Target, an ABM domain-containing protein from Actinomycetes: MSTSQQIRGTARITIHEGRLEEFRRLAARCVEIVRAEEPGTLEYAFYLDADGTHWLVHERYRDSAAGLEHMDNIGALMEELSQVCTMTGEVCGTPSPELRAALEAGGVTVYEPADSAW

Starting nanobody (VHH), numbered sequentially along the chain: QVQLVESGGGLVQPGGSLRLSCAASGITSNRYISGWYRQAPGKQRELVARSFFSSITEYADSVKGRFTISRDNDKSTVYLQMNSLKPEDTAVYYCNILLIDFADNTSTESWGQGTQVTVSS

A model of the two together, with the target as the first chain:
């Protein structure tokens, strides 16, 4: 029942040459904000490849309002991050009209749930 | 109770500029989505510009590069800077604020009364 409202996201990050330490600093600030202020963010996990050039961020939000809260909280940091990396993303779920509009305006592709089977 | 008052509309020549203001009263936080919509006679209301909090903005294709949405949180005011105006921009412009309460997943939408923009020679 509770998972039907969840919003799952993946960000794909390519670090600009020479900017890894600055990226790590900014990412740590994002993690601190999520930890301190976002009870509705259920997953916020960073993964990296062998040389630290490509990263993935897995995100899971309890609902669309939690996703919007995250966007509000980190907006200024996302501007700083845009100077040190290139980021693309996808979202899976059924976002509210407001979250969908924000995601599309930000260039994030939304994938709707389909019937699943084993 | 949030109340919105638009100002800054008027008559302007093609190529001119206007700045619309939307003063919000009764607003209790800066955690809102704000936008400008317009309605020309005989047409449906359409989105012109929208700002998701203070970071992501969205513009109608017909106004990209000419209009800029912004806000001043200290004054609880949302703006629309309109440059290089064209006759087809003639419409009543409405301010909209959607205030979001993340704790209980509710929102409150408010609309202004509208301000007329007329672009003609």
């Amino acid at each position: 029942m509770s998972t039907s409202q969840q919003i799952r996201g993946t960000a794909r990050i390519t670090i600009h040459e020479g900017r890894l330490e600055e990226f790590r600093r900014l990412a740590a600030r994002c993690v601190e904000i999520v930890r301190a202020e976002e009870p509705g963010t259920l997953e916020y996990a960073f993964y990296l490849d062998a040389d630290g050039t490509h990263w993935l961020v897995h995100e899971r939000y309890r609902d669309s309002a939690a996703g919007l809260e995250h966007m509000d909280n980190i907006g200024a940091l996302m501007e700083e991050l845009s100077q040190v990396c290139t980021m693309t993303g996808e979202v899976c779920g059924t976002p509210s009209p407001e979250l969908r509009a924000a995601l599309e305006a930000g260039g994030v592709t939304v994938y709707e749930p389909a019937d699943s089977a084993w | 109770q949030v109340q919105l008052v638009e100002s800054g509309g008027g008559l302007v020549q093609p190529g001119g500029s206007l700045r619309l203001s939307c003063a919000a009263s009764g607003i209790t936080s800066n955690r809102y989505i704000s936008g400008w919509y317009r309605q020309a006679p005989g047409k449906q209301r359409e989105l012109v510009a929208r700002s998701f909090f203070s970071s992501i903005t969205e513009y109608a294709d017909s106004v990209k590069g000419r209009f800029t949405i912004s806000r001043d949180n200290d004054k609880s005011t949302v703006y629309l800077q309109m440059n290089s105006l064209k006759p087809e921009d003639t419409a009543v412009y409405y301010c909209n604020i959607l205030l979001i309460d993340f704790a209980d997943n509710t929102s409150t939408e408010s609309w202004g009364q509208g301000t007329q923009v007329t672009v003609s020679s």

All structures and outcomes here were computed, so each verdict rests on a prediction rather than an assay.

## Mutant 1: F53H and N105M

The predicted effect of F53H with N105M on binding was strongly negative. In the binder, Phe53 of CDR2 had packed against the target's helical Leu68 and Asp72, and Asn105 of CDR3 against its Ala65. The mutant could not be placed reliably on the target. A smaller, more polar histidine may have covered the leucine poorly, but neither swap was tested alone.

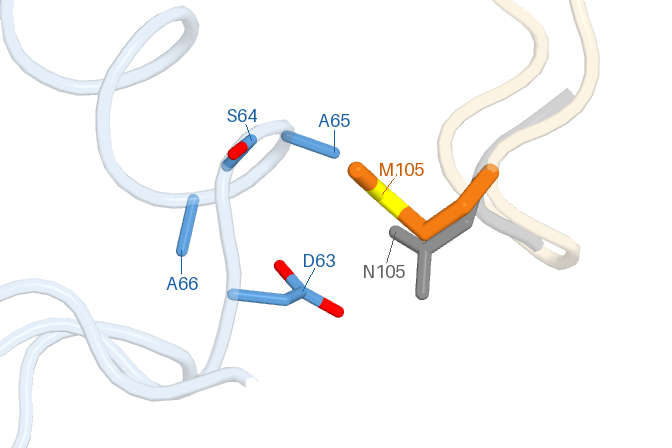
N105M laid onto the parent's pose near target Asp63, Ser64, Ala65 and Ala66, with the old side chain gray, the new one orange and target residues blue. Here and below, any dashes link polar atoms that lie close in one sampled model; only those that persist from model to model count as bonds in the text.

## Mutant 2: L98I

Due to L98I, the modelled interaction was reinforced. Both side chains at this CDR3 position lay against the target's Glu98, so the contacts did not explain the gain. Isoleucine branches closer to the backbone and may have steadied the base of the loop. This mutant became the parent sequence.

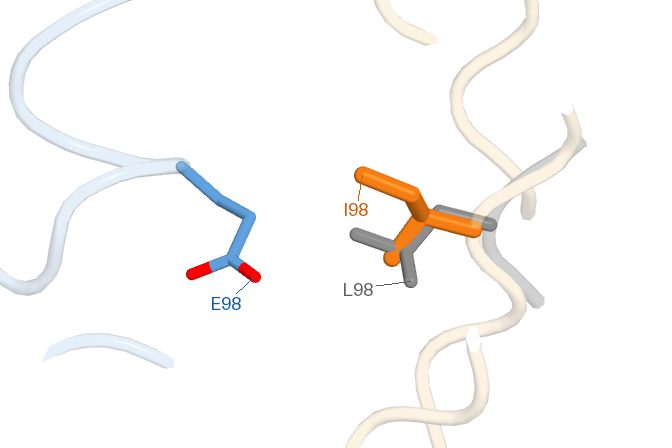
L98I beside target Glu98.

## Mutant 3: F102Y

Following F102Y, the complex showed severely impaired predicted binding. The CDR3 ring still rested on target Ala65, Leu68 and Glu69, and its new hydroxyl hydrogen-bonded to Asp72. Binder Phe53 and Ser55 also reached target Met71 and Glu79, respectively. These additions did not account for a loss, though the hydroxyl may have been costly to bury.

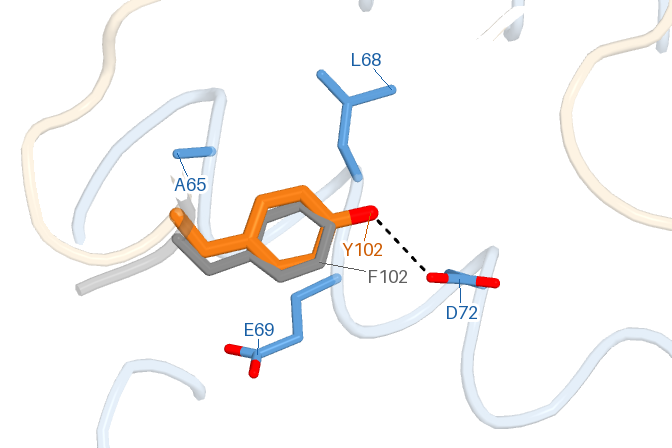
F102Y with target Ala65, Leu68, Glu69 and Asp72.

## Mutant 4: T106S

T106S seemed not to matter for predicted binding. Neither threonine nor serine at this CDR3 position touched the target consistently, so the missing methyl group probably had little to do at the interface. Thr106 was kept.

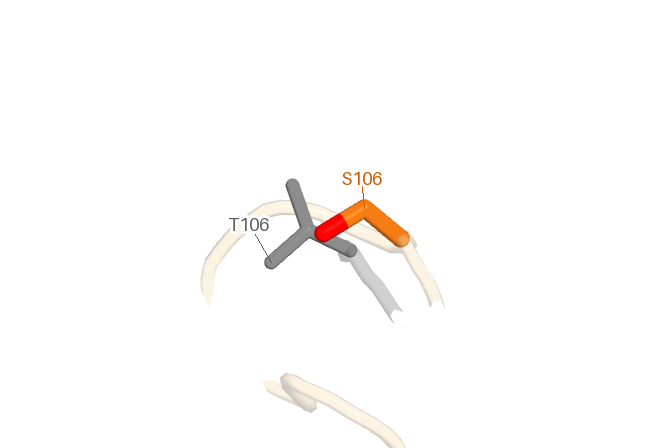
T106S, with no target residue close enough to be drawn.

## Mutant 5: S55E and S107A

Against the parent sequence, the computed outcome for S55E with S107A was a loss. In CDR2, Ser55 had only grazed target Met71 and Gly75, and its replacement put a negative charge near the target's Glu79. In CDR3, Ala107 brushed target Glu98 much as the serine had. Repulsion was a plausible cause, although the lost hydroxyl at 107 could also have contributed.

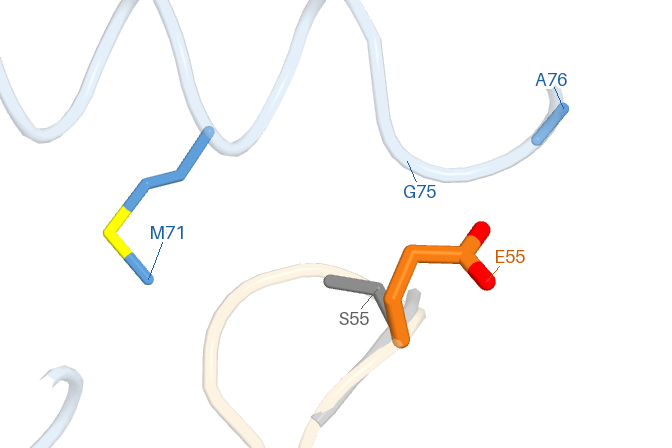
S55E near target Met71, Gly75 and Ala76.

## Mutant 6: R31K

The effect of R31K on predicted binding was negative. Arg31 in CDR1 had formed salt bridges with target Glu69 and Asp72 and a hydrogen bond with Asn73. Lysine packed and paired with Asp72 alone. Charge was apparently not enough, since arginine's broad guanidinium group could serve several partners along the helix at once.

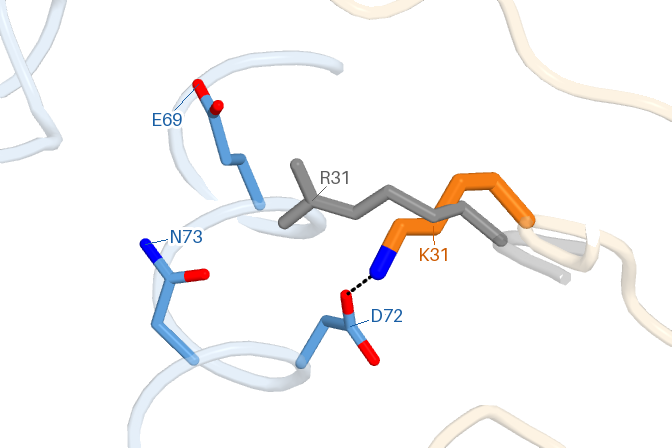
R31K with target Glu69, Asp72 and Asn73.

## Mutant 7: R50Y

Due to R50Y, the computed interaction was badly undermined. Arg50 in CDR2 had scarcely reached the target's Ala101. Tyrosine packed against it, but binder Ile56 lost its contact with target Ala105. The rigid ring may have displaced its neighbours, and the swap also removed a positive charge from a binder facing an acidic surface.

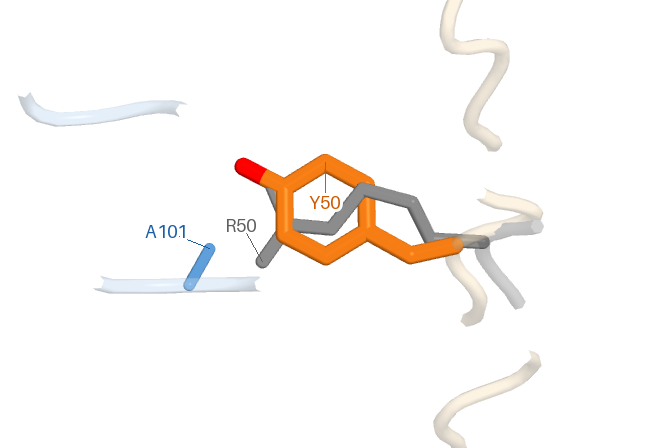
R50Y beside target Ala101.

## Mutant 8: I33K

Following I33K, the complex showed greatly impaired binding in the prediction. Ile33 in CDR1 had packed against target Glu98. Although lysine could in principle pair with that glutamate, no dependable binding pose emerged. The position likely needed compact hydrophobic bulk more than a complementary charge.

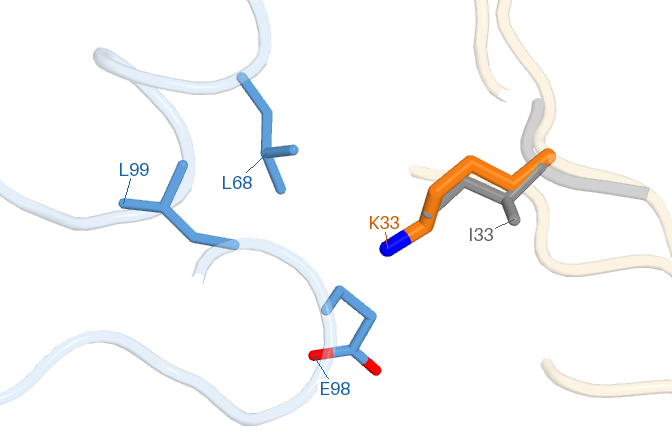
I33K laid onto the parent's pose near target Leu68, Glu98 and Leu99.

## Mutant 9: F52Y

F52Y seemed to hurt predicted binding considerably. Phe52 in CDR2 had rested on target Ala101 and Ala102, and tyrosine kept both contacts while extending to Ala105. The contacts alone did not explain the drop. One possibility was that this patch of methyl groups offered the hydroxyl no partner to replace the water it shed.

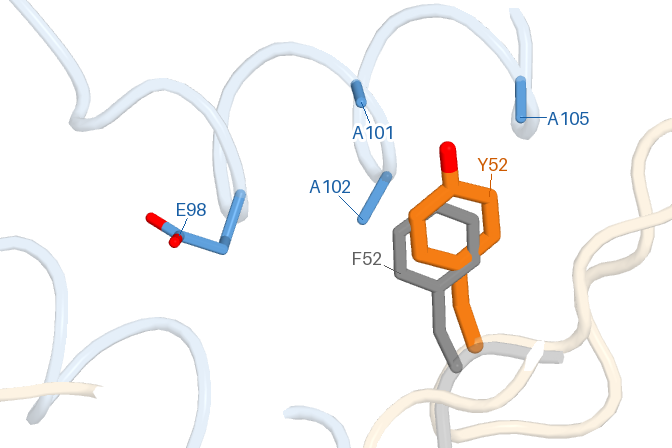
F52Y with target Glu98, Ala101, Ala102 and Ala105.

## Mutant 10: S107G

Relative to the parent sequence, the predicted outcome for S107G was a heavy loss. The serine's faint contact with target Glu98 disappeared, while binder Ser55 settled against target Gly75. Such small changes hardly explained the result. Glycine may have loosened CDR3, or the serine hydroxyl may have mattered more than its light contact suggested.

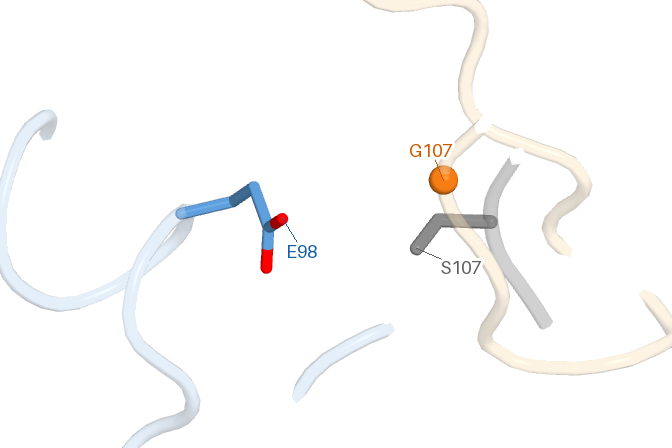
S107G near target Glu98.

## Mutant 11: R31F and F53N

The modelled effect of R31F with F53N on binding was sharply negative, and the pose became uncertain. Phenylalanine could not reproduce Arg31's polar bonds to target Glu69, Asp72 and Asn73, while asparagine offered little of the greasy surface Phe53 had laid on target Leu68. Either swap could have been responsible.

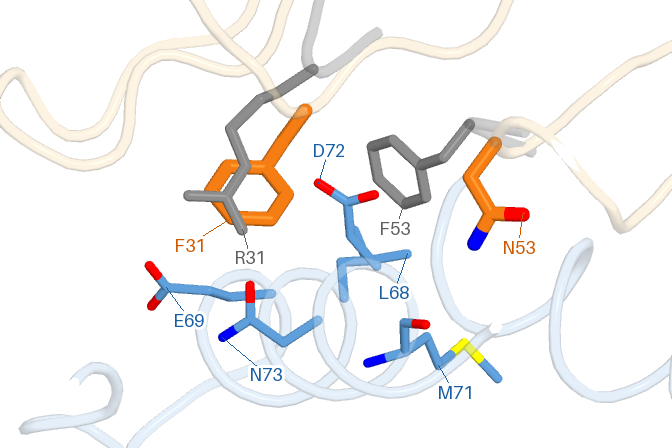
R31F and F53N laid onto the parent's pose near target Leu68, Glu69, Met71, Asp72 and Asn73.

## Mutant 12: I56V

With I56V, the predicted interaction was essentially undisturbed. Valine at this CDR2 position packed on target Ala105 just as isoleucine had, suggesting that the extra carbon contributed little. The parent sequence retained Ile56.

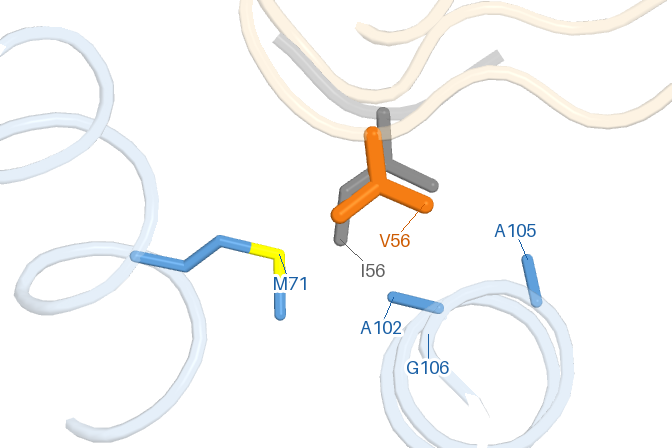
I56V with target Met71, Ala102, Ala105 and Gly106.

## Mutant 13: F52L and F53Q

Following F52L and F53Q, the complex showed much poorer computed binding, with no trustworthy pose. The two CDR2 rings had covered separate helical patches of the target, Phe52 on Ala101 and Ala102, and Phe53 on Leu68 and Asp72. Removing both probably cost too much flat hydrophobic surface, though their shares could not be separated.

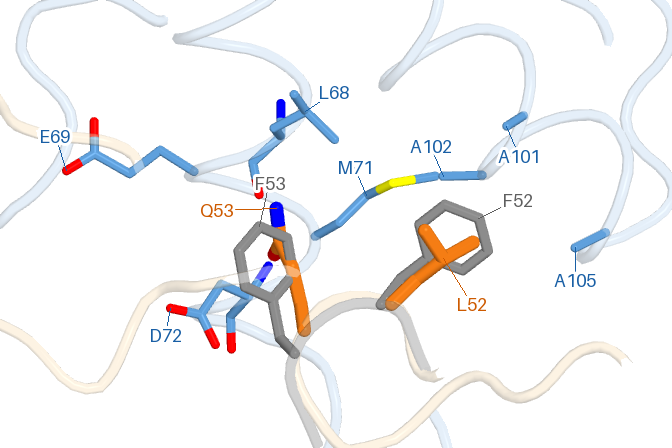
F52L and F53Q laid onto the parent's pose near target Leu68, Asp72, Ala101 and Ala102.

## Mutant 14: F102Y and S107Y

F102Y with S107Y seemed to hurt predicted binding. Tyr102 again hydrogen-bonded to target Asp72, Tyr107 packed on target Leu68 and Glu98, and binder Phe53 reached target Met71. However, binder Arg31 lost its salt bridge to Glu69, and binder Ile98 came away from target Glu98. The decline was milder than with F102Y alone, so Tyr107 may have compensated in part.

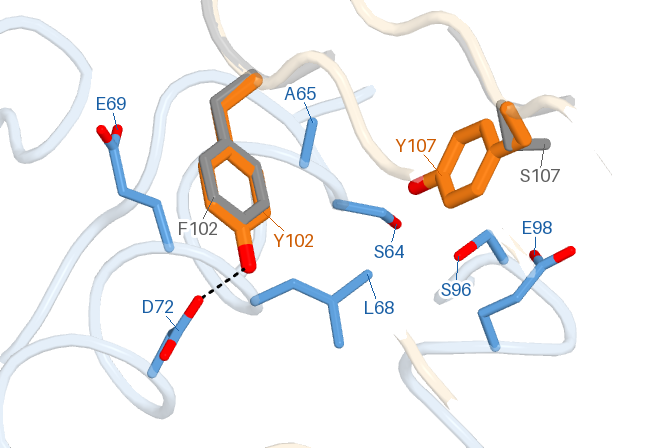
F102Y and S107Y with target Ala65, Leu68, Glu69, Asp72 and Glu98.

## Mutant 15: S55T and I56L

Compared with the parent sequence, the computed outcome for S55T with I56L was a gain. Thr55 packed on target Gly75, which serine had only skimmed, and Leu56 covered target Ala102 as well as Ala105. Glycine and alanine leave shallow hollows on a helix, which these CDR2 side chains may have filled better. Neither could be credited alone, and both were carried forward.

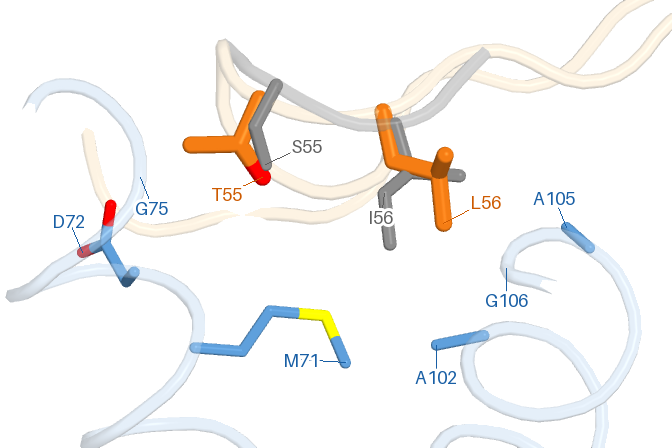
S55T and I56L with target Met71, Gly75, Ala102, Ala105 and Gly106.

## Mutant 16: F102V

The predicted effect of F102V on binding was positive. Like the phenylalanine, Val102 made a backbone hydrogen bond to Arg62 in a target loop and packed on Ala65 and Glu69. It gave up target Leu68, and binder Ile100 left target Glu98. Meanwhile binder Arg31 gained packing on Asp72 and a hydrogen bond to the Glu69 backbone, suggesting that the smaller residue let it sit closer. Val102 entered the parent sequence.

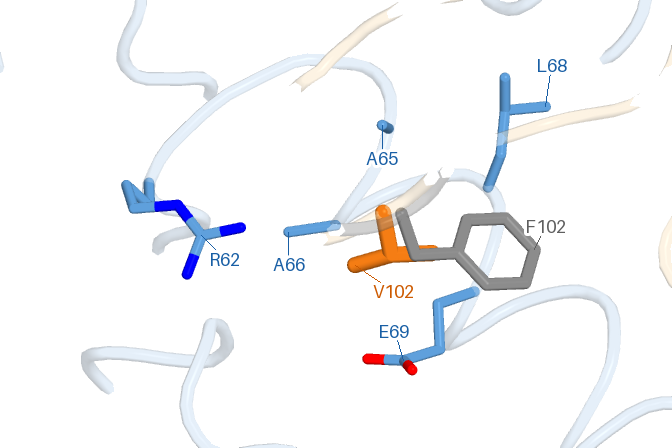
F102V with target Arg62, Ala65, Ala66, Leu68 and Glu69.

## Mutant 17: T55S and V102F

Due to T55S and V102F, the modelled interaction was undermined. Ser55 kept target Gly75 but lost the threonine's contact with Glu79. Phe102 regained target Leu68 but lacked the backbone bond to Arg62. Binder Arg31 lost its packing on Glu69 and Asp72 and its bond to the Glu69 backbone. This fitted the idea of a ring crowding the arginine, though both reversions may have contributed.

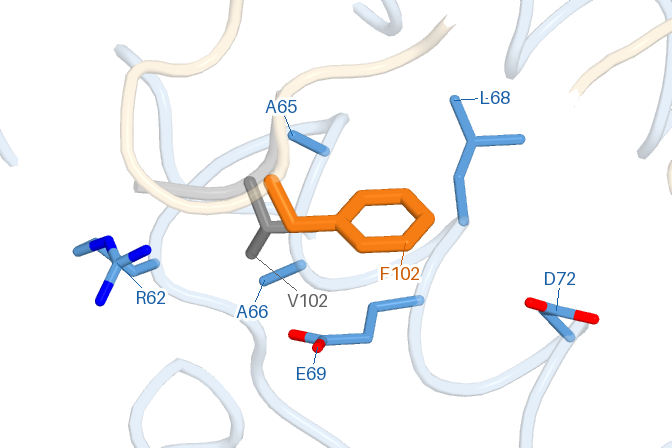
V102F with target Arg62, Ala65, Leu68, Glu69 and Asp72.

## Mutant 18: R31E

Following R31E, the complex showed drastically impaired predicted binding and had no reliable pose. Arg31 had bridged target Glu69 and Asp72 and hydrogen-bonded to Asn73. Glutamate presumably turned that attraction to two acids into repulsion.

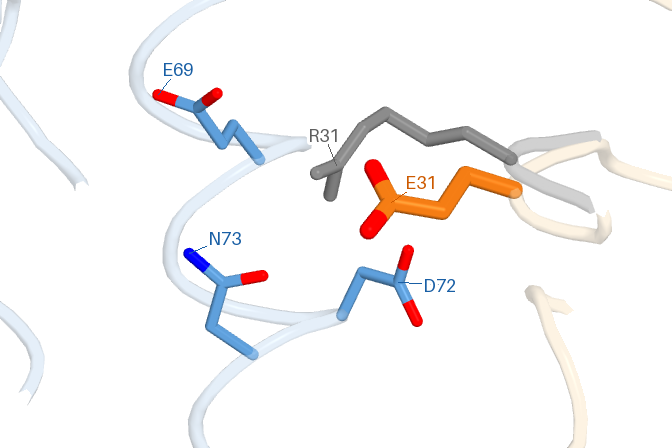
R31E laid onto the parent's pose near target Glu69, Asp72 and Asn73.

## Mutant 19: I98G

I98G seemed to hurt predicted binding severely, leaving the pose in doubt. Glycine removed the side chain that had packed on target Glu98 and probably made the base of CDR3 more flexible. With isoleucine having outdone leucine, this suggested a need for firm, branched bulk here.

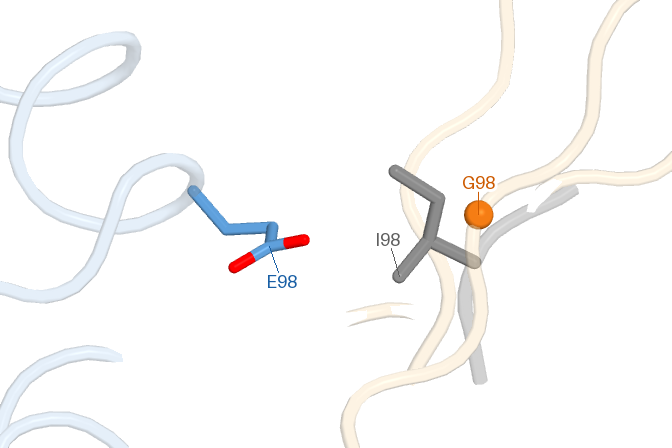
I98G near target Glu98.

## Final design and the target's preferences

The best design carried S55T, I56L, L98I and F102V, and was predicted to bind far better than the starting nanobody, in a confidently modelled pose.

Final sequence: QVQLVESGGGLVQPGGSLRLSCAASGITSNRYISGWYRQAPGKQRELVARSFFSTLTEYADSVKGRFTISRDNDKSTVYLQMNSLKPEDTAVYYCNIILIDVADNTSTESWGQGTQVTVSS

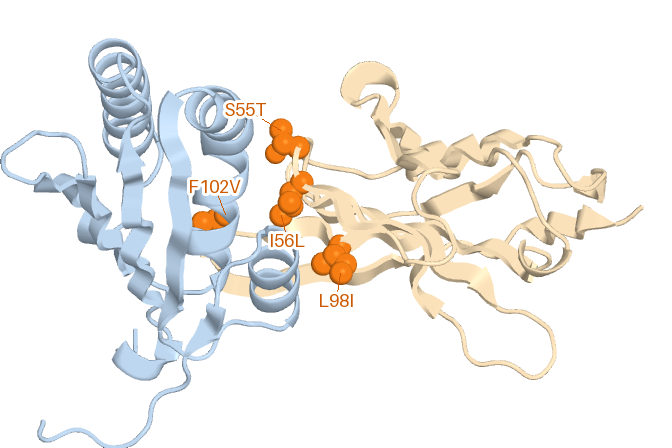
The final complex, with the target pale blue, the binder pale orange and side chains that differ from the start as orange spheres.

The predictions favored arginine at binder position 31, engaging the target's Glu69, Asp72 and Asn73; even lysine fell short. Around it they favored closely fitted, mostly nonpolar side chains. In CDR2, Phe52 and Leu56 covered the target's alanine-rich helix, Phe53 lay on its Leu68 and Asp72, and Thr55 met its Gly75 and Glu79, although the evidence for Phe53, Thr55 and Leu56 came from paired swaps. Binder Ile33 and Ile98 packed on target Glu98, to which Ser107 hydrogen-bonded in the final model. At binder position 102, compact valine was preferred over an aromatic ring, sharing target Ala65 with Ile100 and Asn105.

The predictions disfavored acid at binder position 31 and probably 55, lysine at 33, tyrosine at 50, 52 or 102, and glycine at 98 or 107. Added contacts often accompanied poorer predicted binding, so the better guide appeared to be a snug fit that left Arg31's network intact.